Q: A tryptophan stands out among the helices of this site on a STAS domain-containing protein. What does an 86-residue minibinder need there?

The target is MLSHTLEHGVLVITVDQDPGIDGRATLTTQITNLVDAHRPAPVVIVLTERADGHAAVSAVLRAHQWCGRLDVLMSVVTHSAPTRRLLENNADSSGPRLVVHARVDTAISTAFTAAV

The starting binder is MIRVYYNGKLAGPEVDLKDMKYLYPERPSIFVELPDRVAVEIDYLEDKKELVINFYDGNKVKSVRIKNVEDKGVTVKFDDIEVIVE

Predicted structure:
Amino acid sequence: MLSHTLEHGVLVITVDQDPGIDGRATLTTQITNLVDAHRPAPVVIVLTERADGHAAVSAVLRAHQWCGRLDVLMSVVTHSAPTRRLLENNADSSGPRLVVHARVDTAISTAFTAAV
Amino acid sequence: MIRVYYNGKLAGPEVDLKDMKYLYPERPSIFVELPDRVAVEIDYLEDKKELVINFYDGNKVKSVRIKNVEDKGVTVKFDDIEVIVE
Repeated sequence: MLSHTLEHGVLVITVDQDPGIDGRATLTTQITNLVDAHRPAPVVIVLTERADGHAAVSAVLRAHQWCGRLDVLMSVVTHSAPTRRLLENNADSSGPRLVVHARVDTAISTAFTAAV
Repeated sequence: MIRVYYNGKLAGPEVDLKDMKYLYPERPSIFVELPDRVAVEIDYLEDKKELVINFYDGNKVKSVRIKNVEDKGVTVKFDDIEVIVE
């Protein structure tokens, strides 16, 4: 369902399979566990074309909400304008802002710079 | 009516299926956040008359799908969490 790597101290999580409504909680938990295990590394979540539907977006939004308590910078990469709008319109605003990029390399470099 | 209990105590809003609001993105849902990374997320699949209940307890997760939810009551338990649909 997902894979991860560290690039320049940035945790990059790639979601390349749609979890569906039944797998959404598992995806949320997997993301949250990875983020917690790699604190304080900033996080970039890549949603591929195969996994940018409503279930994956919902899982990312929940993980972002929970990870806001960890004070970890979290960004999402998607090439889909509709998916970007769903993320930006529905992201939790009470904690750190969820940042959305179109390109992975931009997301990584921005996350690396912001981490100081 | 959906009720969530944690350690035997009512822990969230009491919500009728008809009154569930769209939280995000695609269907009516309830999210009840509890201490220590414990939570319950309940999605109502209106077109199917089904609920999907996601239980979170630290690193553990359980998903339960309830069919024909408008026809009869159901109780679902996971660890210290109890969800009653009636």

A: The binder's strands lie against target Trp66 and nearby arginines. All structures and binding effects here are computed predictions, not laboratory measurements.

Q: What does Glu26Gln/Phe31Trp do to the binder?

A: Loop residue Glu26 touches target His54, while Phe31 in strand 2 lies against target Arg62 and Trp66. Predicted affinity falls. No reliable pose emerges, and either change could be responsible.

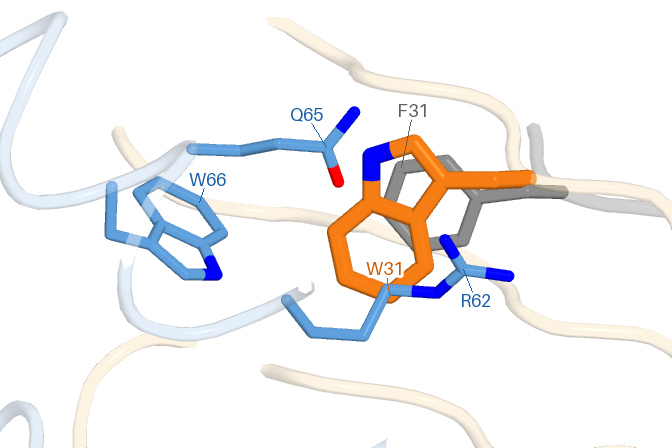
Phe31Trp, old side chain gray and new orange, with target Arg62, Gln65 and Trp66 in blue. Dashes in these pictures mark polar contacts in a single prediction; the description keeps to bonds found in a majority of the models.

Q: And Tyr56Ile, in strand 4?

A: Tyr56 rests on target Ala25, Thr28 and Trp66. This candidate is expected to be a weaker binder. Its placement is uncertain; isoleucine may not span that patch.

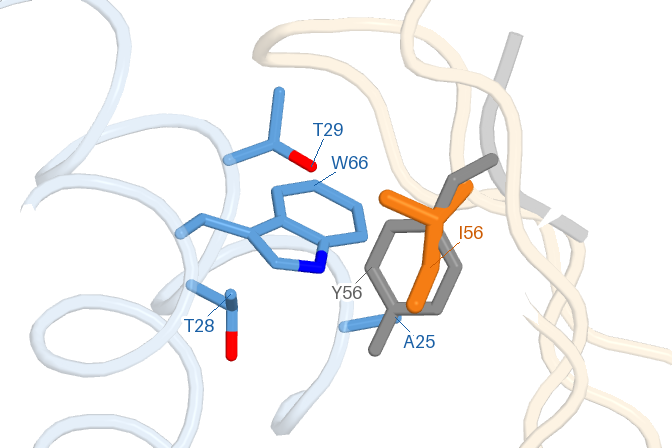
Tyr56Ile overlaid on the earlier pose, near target Ala25, Thr28 and Trp66.

Q: What about Glu26His/Val61Phe?

A: Glu26 meets target His54, and Val61 in strand 5 meets target Ala25. Predicted affinity falls, with no dependable structure to show why.

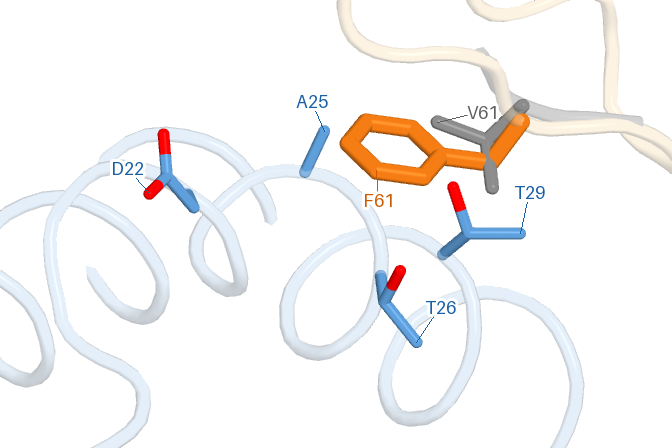
Val61Phe overlaid on the earlier pose, near target Ala25, Thr26 and Thr29.

Q: How does Asp19Ser/Glu26Ile fare?

A: Loop residue Asp19 has no steady target contact; Glu26 touches target His54. Predicted affinity rises sharply, and this becomes the working design. Ile26 nestles against target His54, Val57, Leu86 and Asn90, with a backbone hydrogen bond to target Ser58. Ser19 makes no lasting contact, so isoleucine's fit in a partly nonpolar patch is the likelier cause, though neither change is tested alone.

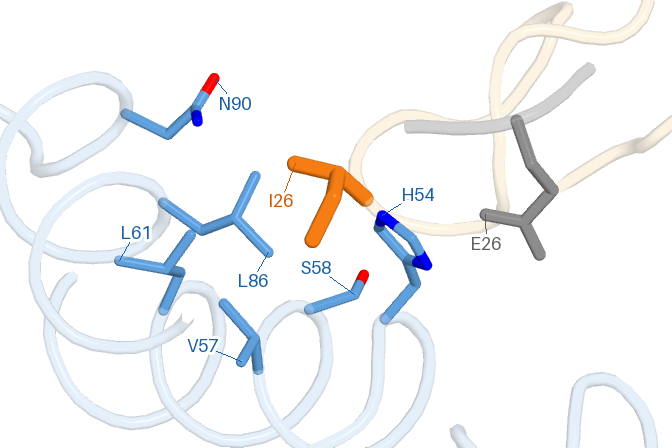
Glu26Ile in the new pose, among target His54, Val57, Leu86 and Asn90.

Q: And Asp43Leu, in strand 3?

A: Asp43 touches target Ile21 and forms a salt bridge with target Arg24. Predicted affinity falls steeply. The pose is unresolved; leucine may give up the charge pair without enough packing in return.

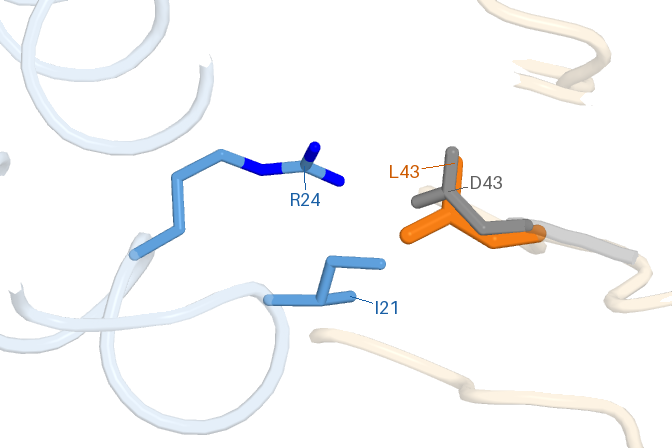
Asp43Leu overlaid on the earlier pose, near target Ile21 and Arg24.

Q: What follows from Pro25Thr/Tyr56Lys?

A: Loop residue Pro25 leans on target His54; Tyr56 covers target Ala25, Thr28 and Trp66. A much weaker binder is expected. Thr25 only grazes His54, and Lys56 meets target Thr29 instead, so lost aromatic packing may contribute.

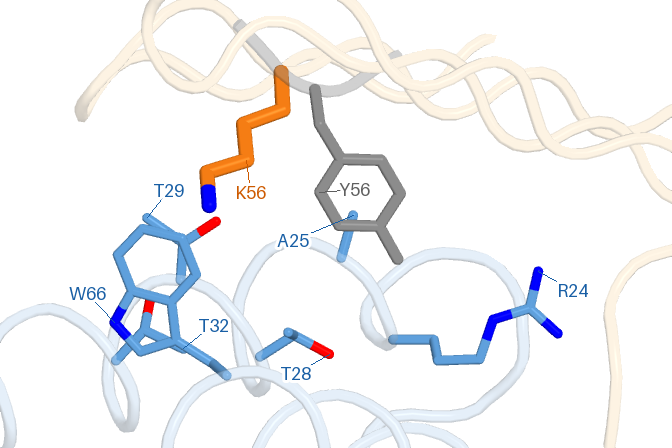
Tyr56Lys with target Ala25, Thr28, Thr29 and Trp66.

Q: What about Arg65Tyr, in strand 5?

A: Arg65 forms a salt bridge with target Asp22. Predicted affinity falls a long way. No clear pose remains, plausibly because neutral tyrosine cannot replace that charge pair.

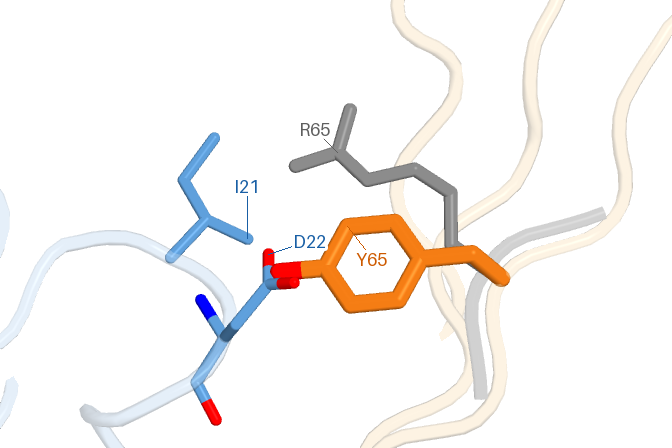
Arg65Tyr overlaid on the earlier pose, near target Ile21 and Asp22.

Q: And Arg37Tyr/Asn54Tyr?

A: Loop residue Arg37 touches target Thr32 and Trp66 and hydrogen-bonds to target Asn33. Asn54, in strand 4, bonds to the backbone of target Ile21 and touches target Ala25. The candidate is expected to be far weaker. It cannot be placed reliably; either ring might disrupt those polar contacts.

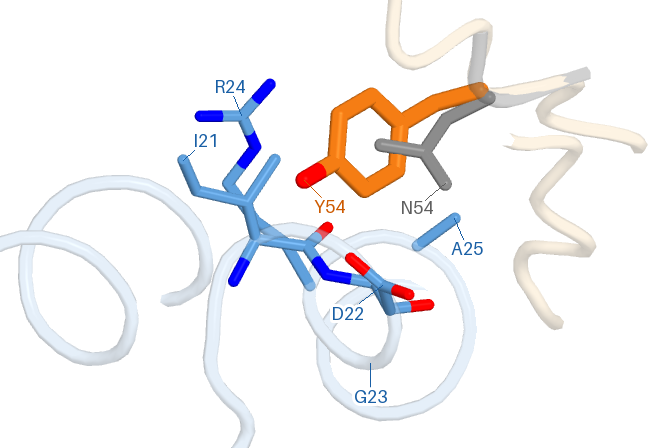
Asn54Tyr overlaid on the earlier pose, near target Ile21, Arg24 and Ala25.

Q: How does Ile26Leu/Phe31Gln do?

A: Ile26 occupies the patch around target Val57, and Phe31 lies on target Arg62. Predicted affinity falls sharply, leaving no trustworthy pose. Isoleucine's branching, the aromatic ring or both may matter.

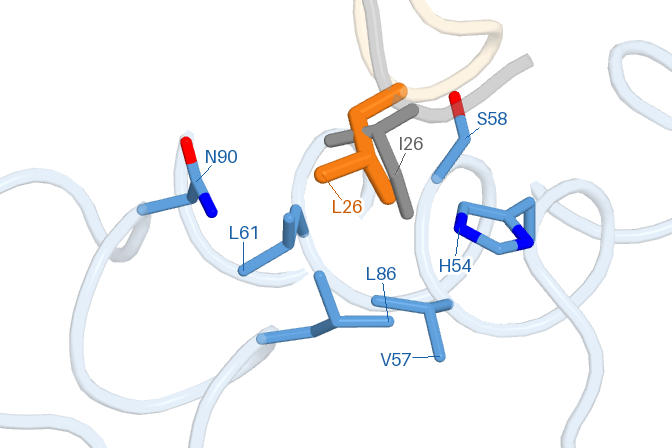
Ile26Leu with target His54, Val57, Leu86 and Asn90.

Q: What about Asp36Pro?

A: The binder's Asp36 sits in a loop without a steady target partner. Predicted affinity is essentially unchanged, and the change is not kept. Proline just brushes target Arg69, suggesting a peripheral position.

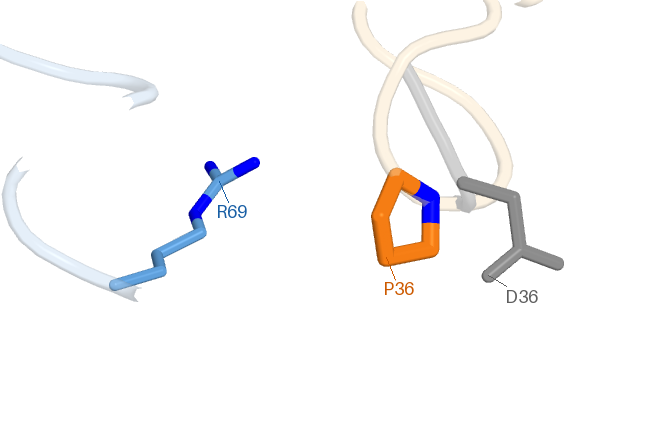
Asp36Pro beside target Arg69.

Q: And Val52Ala/Tyr56Trp?

A: Val52, in strand 4, contacts target Ile21 and Asp22; Tyr56 contacts target Ala25, Thr28 and Trp66. A far weaker binder is predicted, its placement uncertain. Alanine may leave a gap, or tryptophan may be too bulky.

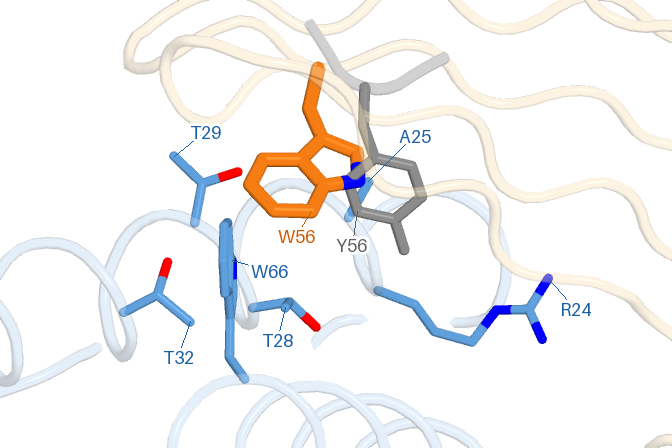
Tyr56Trp with target Ala25, Thr28 and Trp66.

Q: What does Tyr56Leu/Gly58Thr do?

A: Tyr56 covers that same patch, while loop residue Gly58 skims target Thr29. Predicted affinity falls heavily. There is no convincing pose to interpret, though the result fits a preference for tyrosine at 56.

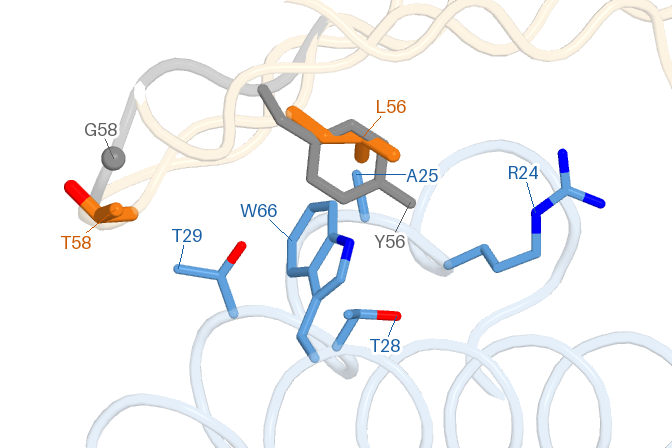
Tyr56Leu/Gly58Thr overlaid on the earlier pose, near target Ala25, Thr28, Thr29 and Trp66.

Q: How about Pro25Asn/Phe31Tyr?

A: Pro25 touches target His54, and Phe31 target Arg62. Predicted affinity holds about level, so the working design stays. Asn25 hardly reaches His54. Tyr31 keeps the Arg62 contact and hydrogen-bonds to target Trp66, while binder Glu33 and Ala39 lose their contacts with that tryptophan. Gains and losses may cancel.

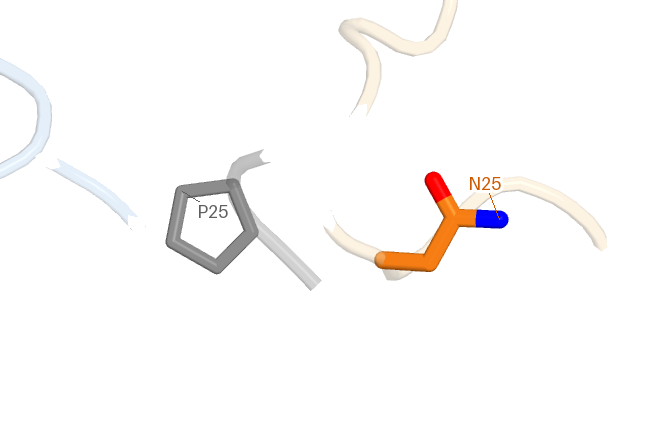
Pro25Asn in the new pose, with no target residue close enough to draw.

Q: And Arg27Tyr/Glu33Asp?

A: Loop residue Arg27 grazes target Asn90. Glu33, in strand 2, hydrogen-bonds to target Trp66 and pairs with target Arg69. Predicted affinity falls. Tyr27 gains packing on target Ile21, Arg24, His54, Ala55 and Ser58, but the shorter Asp33 keeps only its salt bridge, and binder Ile26 loses its backbone bond to Ser58. Those lost bonds may outweigh the added packing.

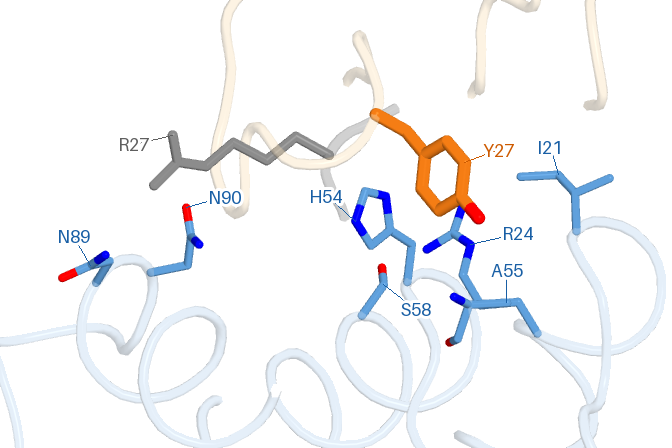
Arg27Tyr with target Ile21, Arg24, His54, Ala55 and Ser58.

Q: What comes of Pro25Ala/Phe31Leu?

A: The original residues rest on target His54 and Arg62, respectively. This is expected to be a weaker binder. Leu31 still meets Arg62, but Ala25 makes only glancing contacts, and binder Glu33 and Ala39 let go of target Trp66. Leucine offers no replacement hydrogen bond, which may be part of the cost.

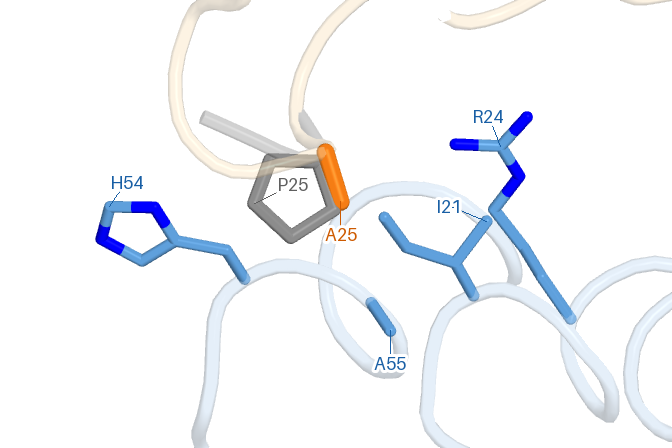
Pro25Ala with target Ile21, Arg24, His54 and Ala55.

Q: And Glu33Ile/Tyr56Gly?

A: Both original residues contact target Trp66, and Glu33 also pairs with target Arg69. Predicted affinity falls greatly. No settled pose appears, perhaps because the tryptophan loses two partners together.

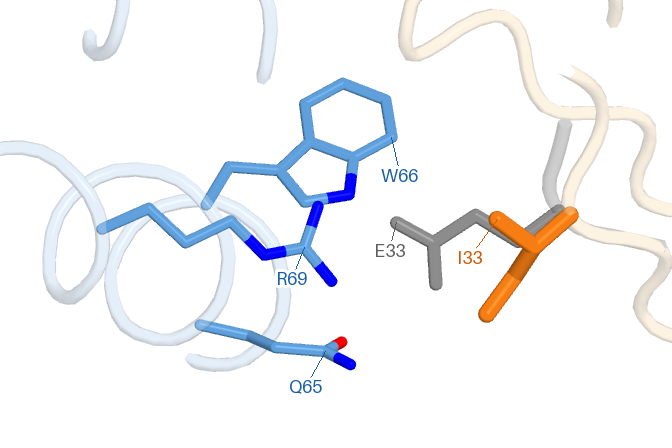
Glu33Ile overlaid on the earlier pose, near target Gln65, Trp66 and Arg69.

Q: What about Asp43Phe/Val61Ala?

A: Asp43 touches target Ile21 and pairs with target Arg24; Val61 now contacts target Ala25, Thr26 and Thr29. Predicted affinity rises, and both changes enter the working design. Phe43 lies against Ile21 and Arg24, Ala61 keeps only Ala25, and binder Arg37 gains a salt bridge with target Asp36. A flat ring against arginine may repay the lost charge pair as leucine does not, though the smaller residue at 61 could also contribute.

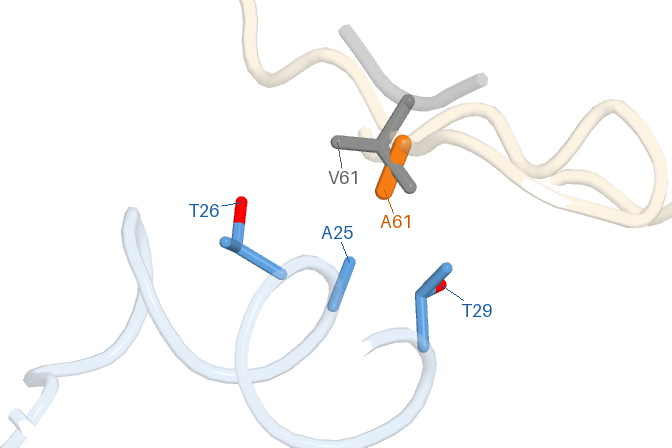
Val61Ala with target Ala25, Thr26 and Thr29.

Q: And Asn54Asp?

A: Asn54 bonds to the backbone of target Ile21 and touches target Ala25. A stronger binder is expected, and the change is kept. Asp54 retains Ala25 and forms a salt bridge with target Arg24, which also gains a hydrogen bond from binder Tyr56. The new charge probably suits an arginine no longer paired with binder position 43.

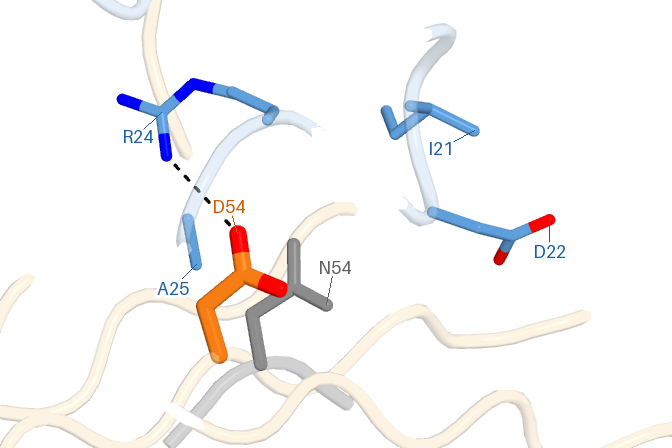
Asn54Asp with target Ile21, Arg24 and Ala25.

Q: Which design is best overall?

A: The one carrying Asp19Ser/Glu26Ile/Asp43Phe/Asn54Asp/Val61Ala, with a confidently modelled interface and predicted affinity far above the start.

Its sequence is MIRVYYNGKLAGPEVDLKSMKYLYPIRPSIFVELPDRVAVEIFYLEDKKELVIDFYDGNKAKSVRIKNVEDKGVTVKFDDIEVIVE

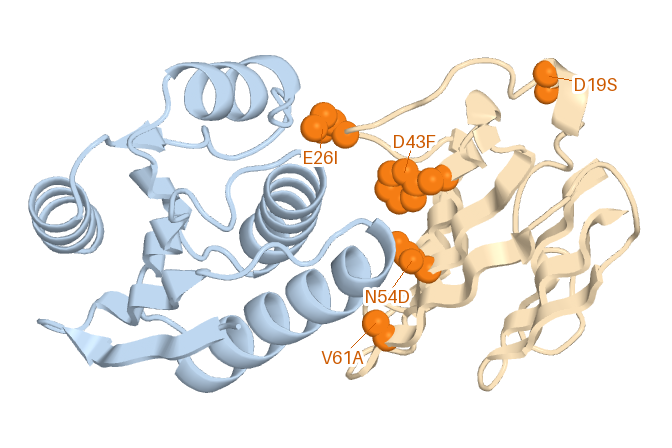
The final complex, target pale blue and binder pale orange, with changed side chains as orange spheres.

Q: What does this target want from a binder?

A: The predictions favor nonpolar packing flanked by matched charges. For packing, they favor Ile26 near target His54 and Val57, Phe43 on target Ile21 and Arg24, and an aromatic ring at 31 on target Arg62, though that evidence comes from paired changes. Tyr56 suits target Ala25, Thr28 and Trp66: every candidate replacing it is predicted to be weaker.

For charge, they favor acidic residues at binder positions 33, 41 and 54 facing the target's arginines, and Arg37 and Arg65 facing target Asp36 and Asp22. They argue against stripping partners from target Trp66, removing a salt bridge without compensation, or adding packing at the expense of existing hydrogen bonds.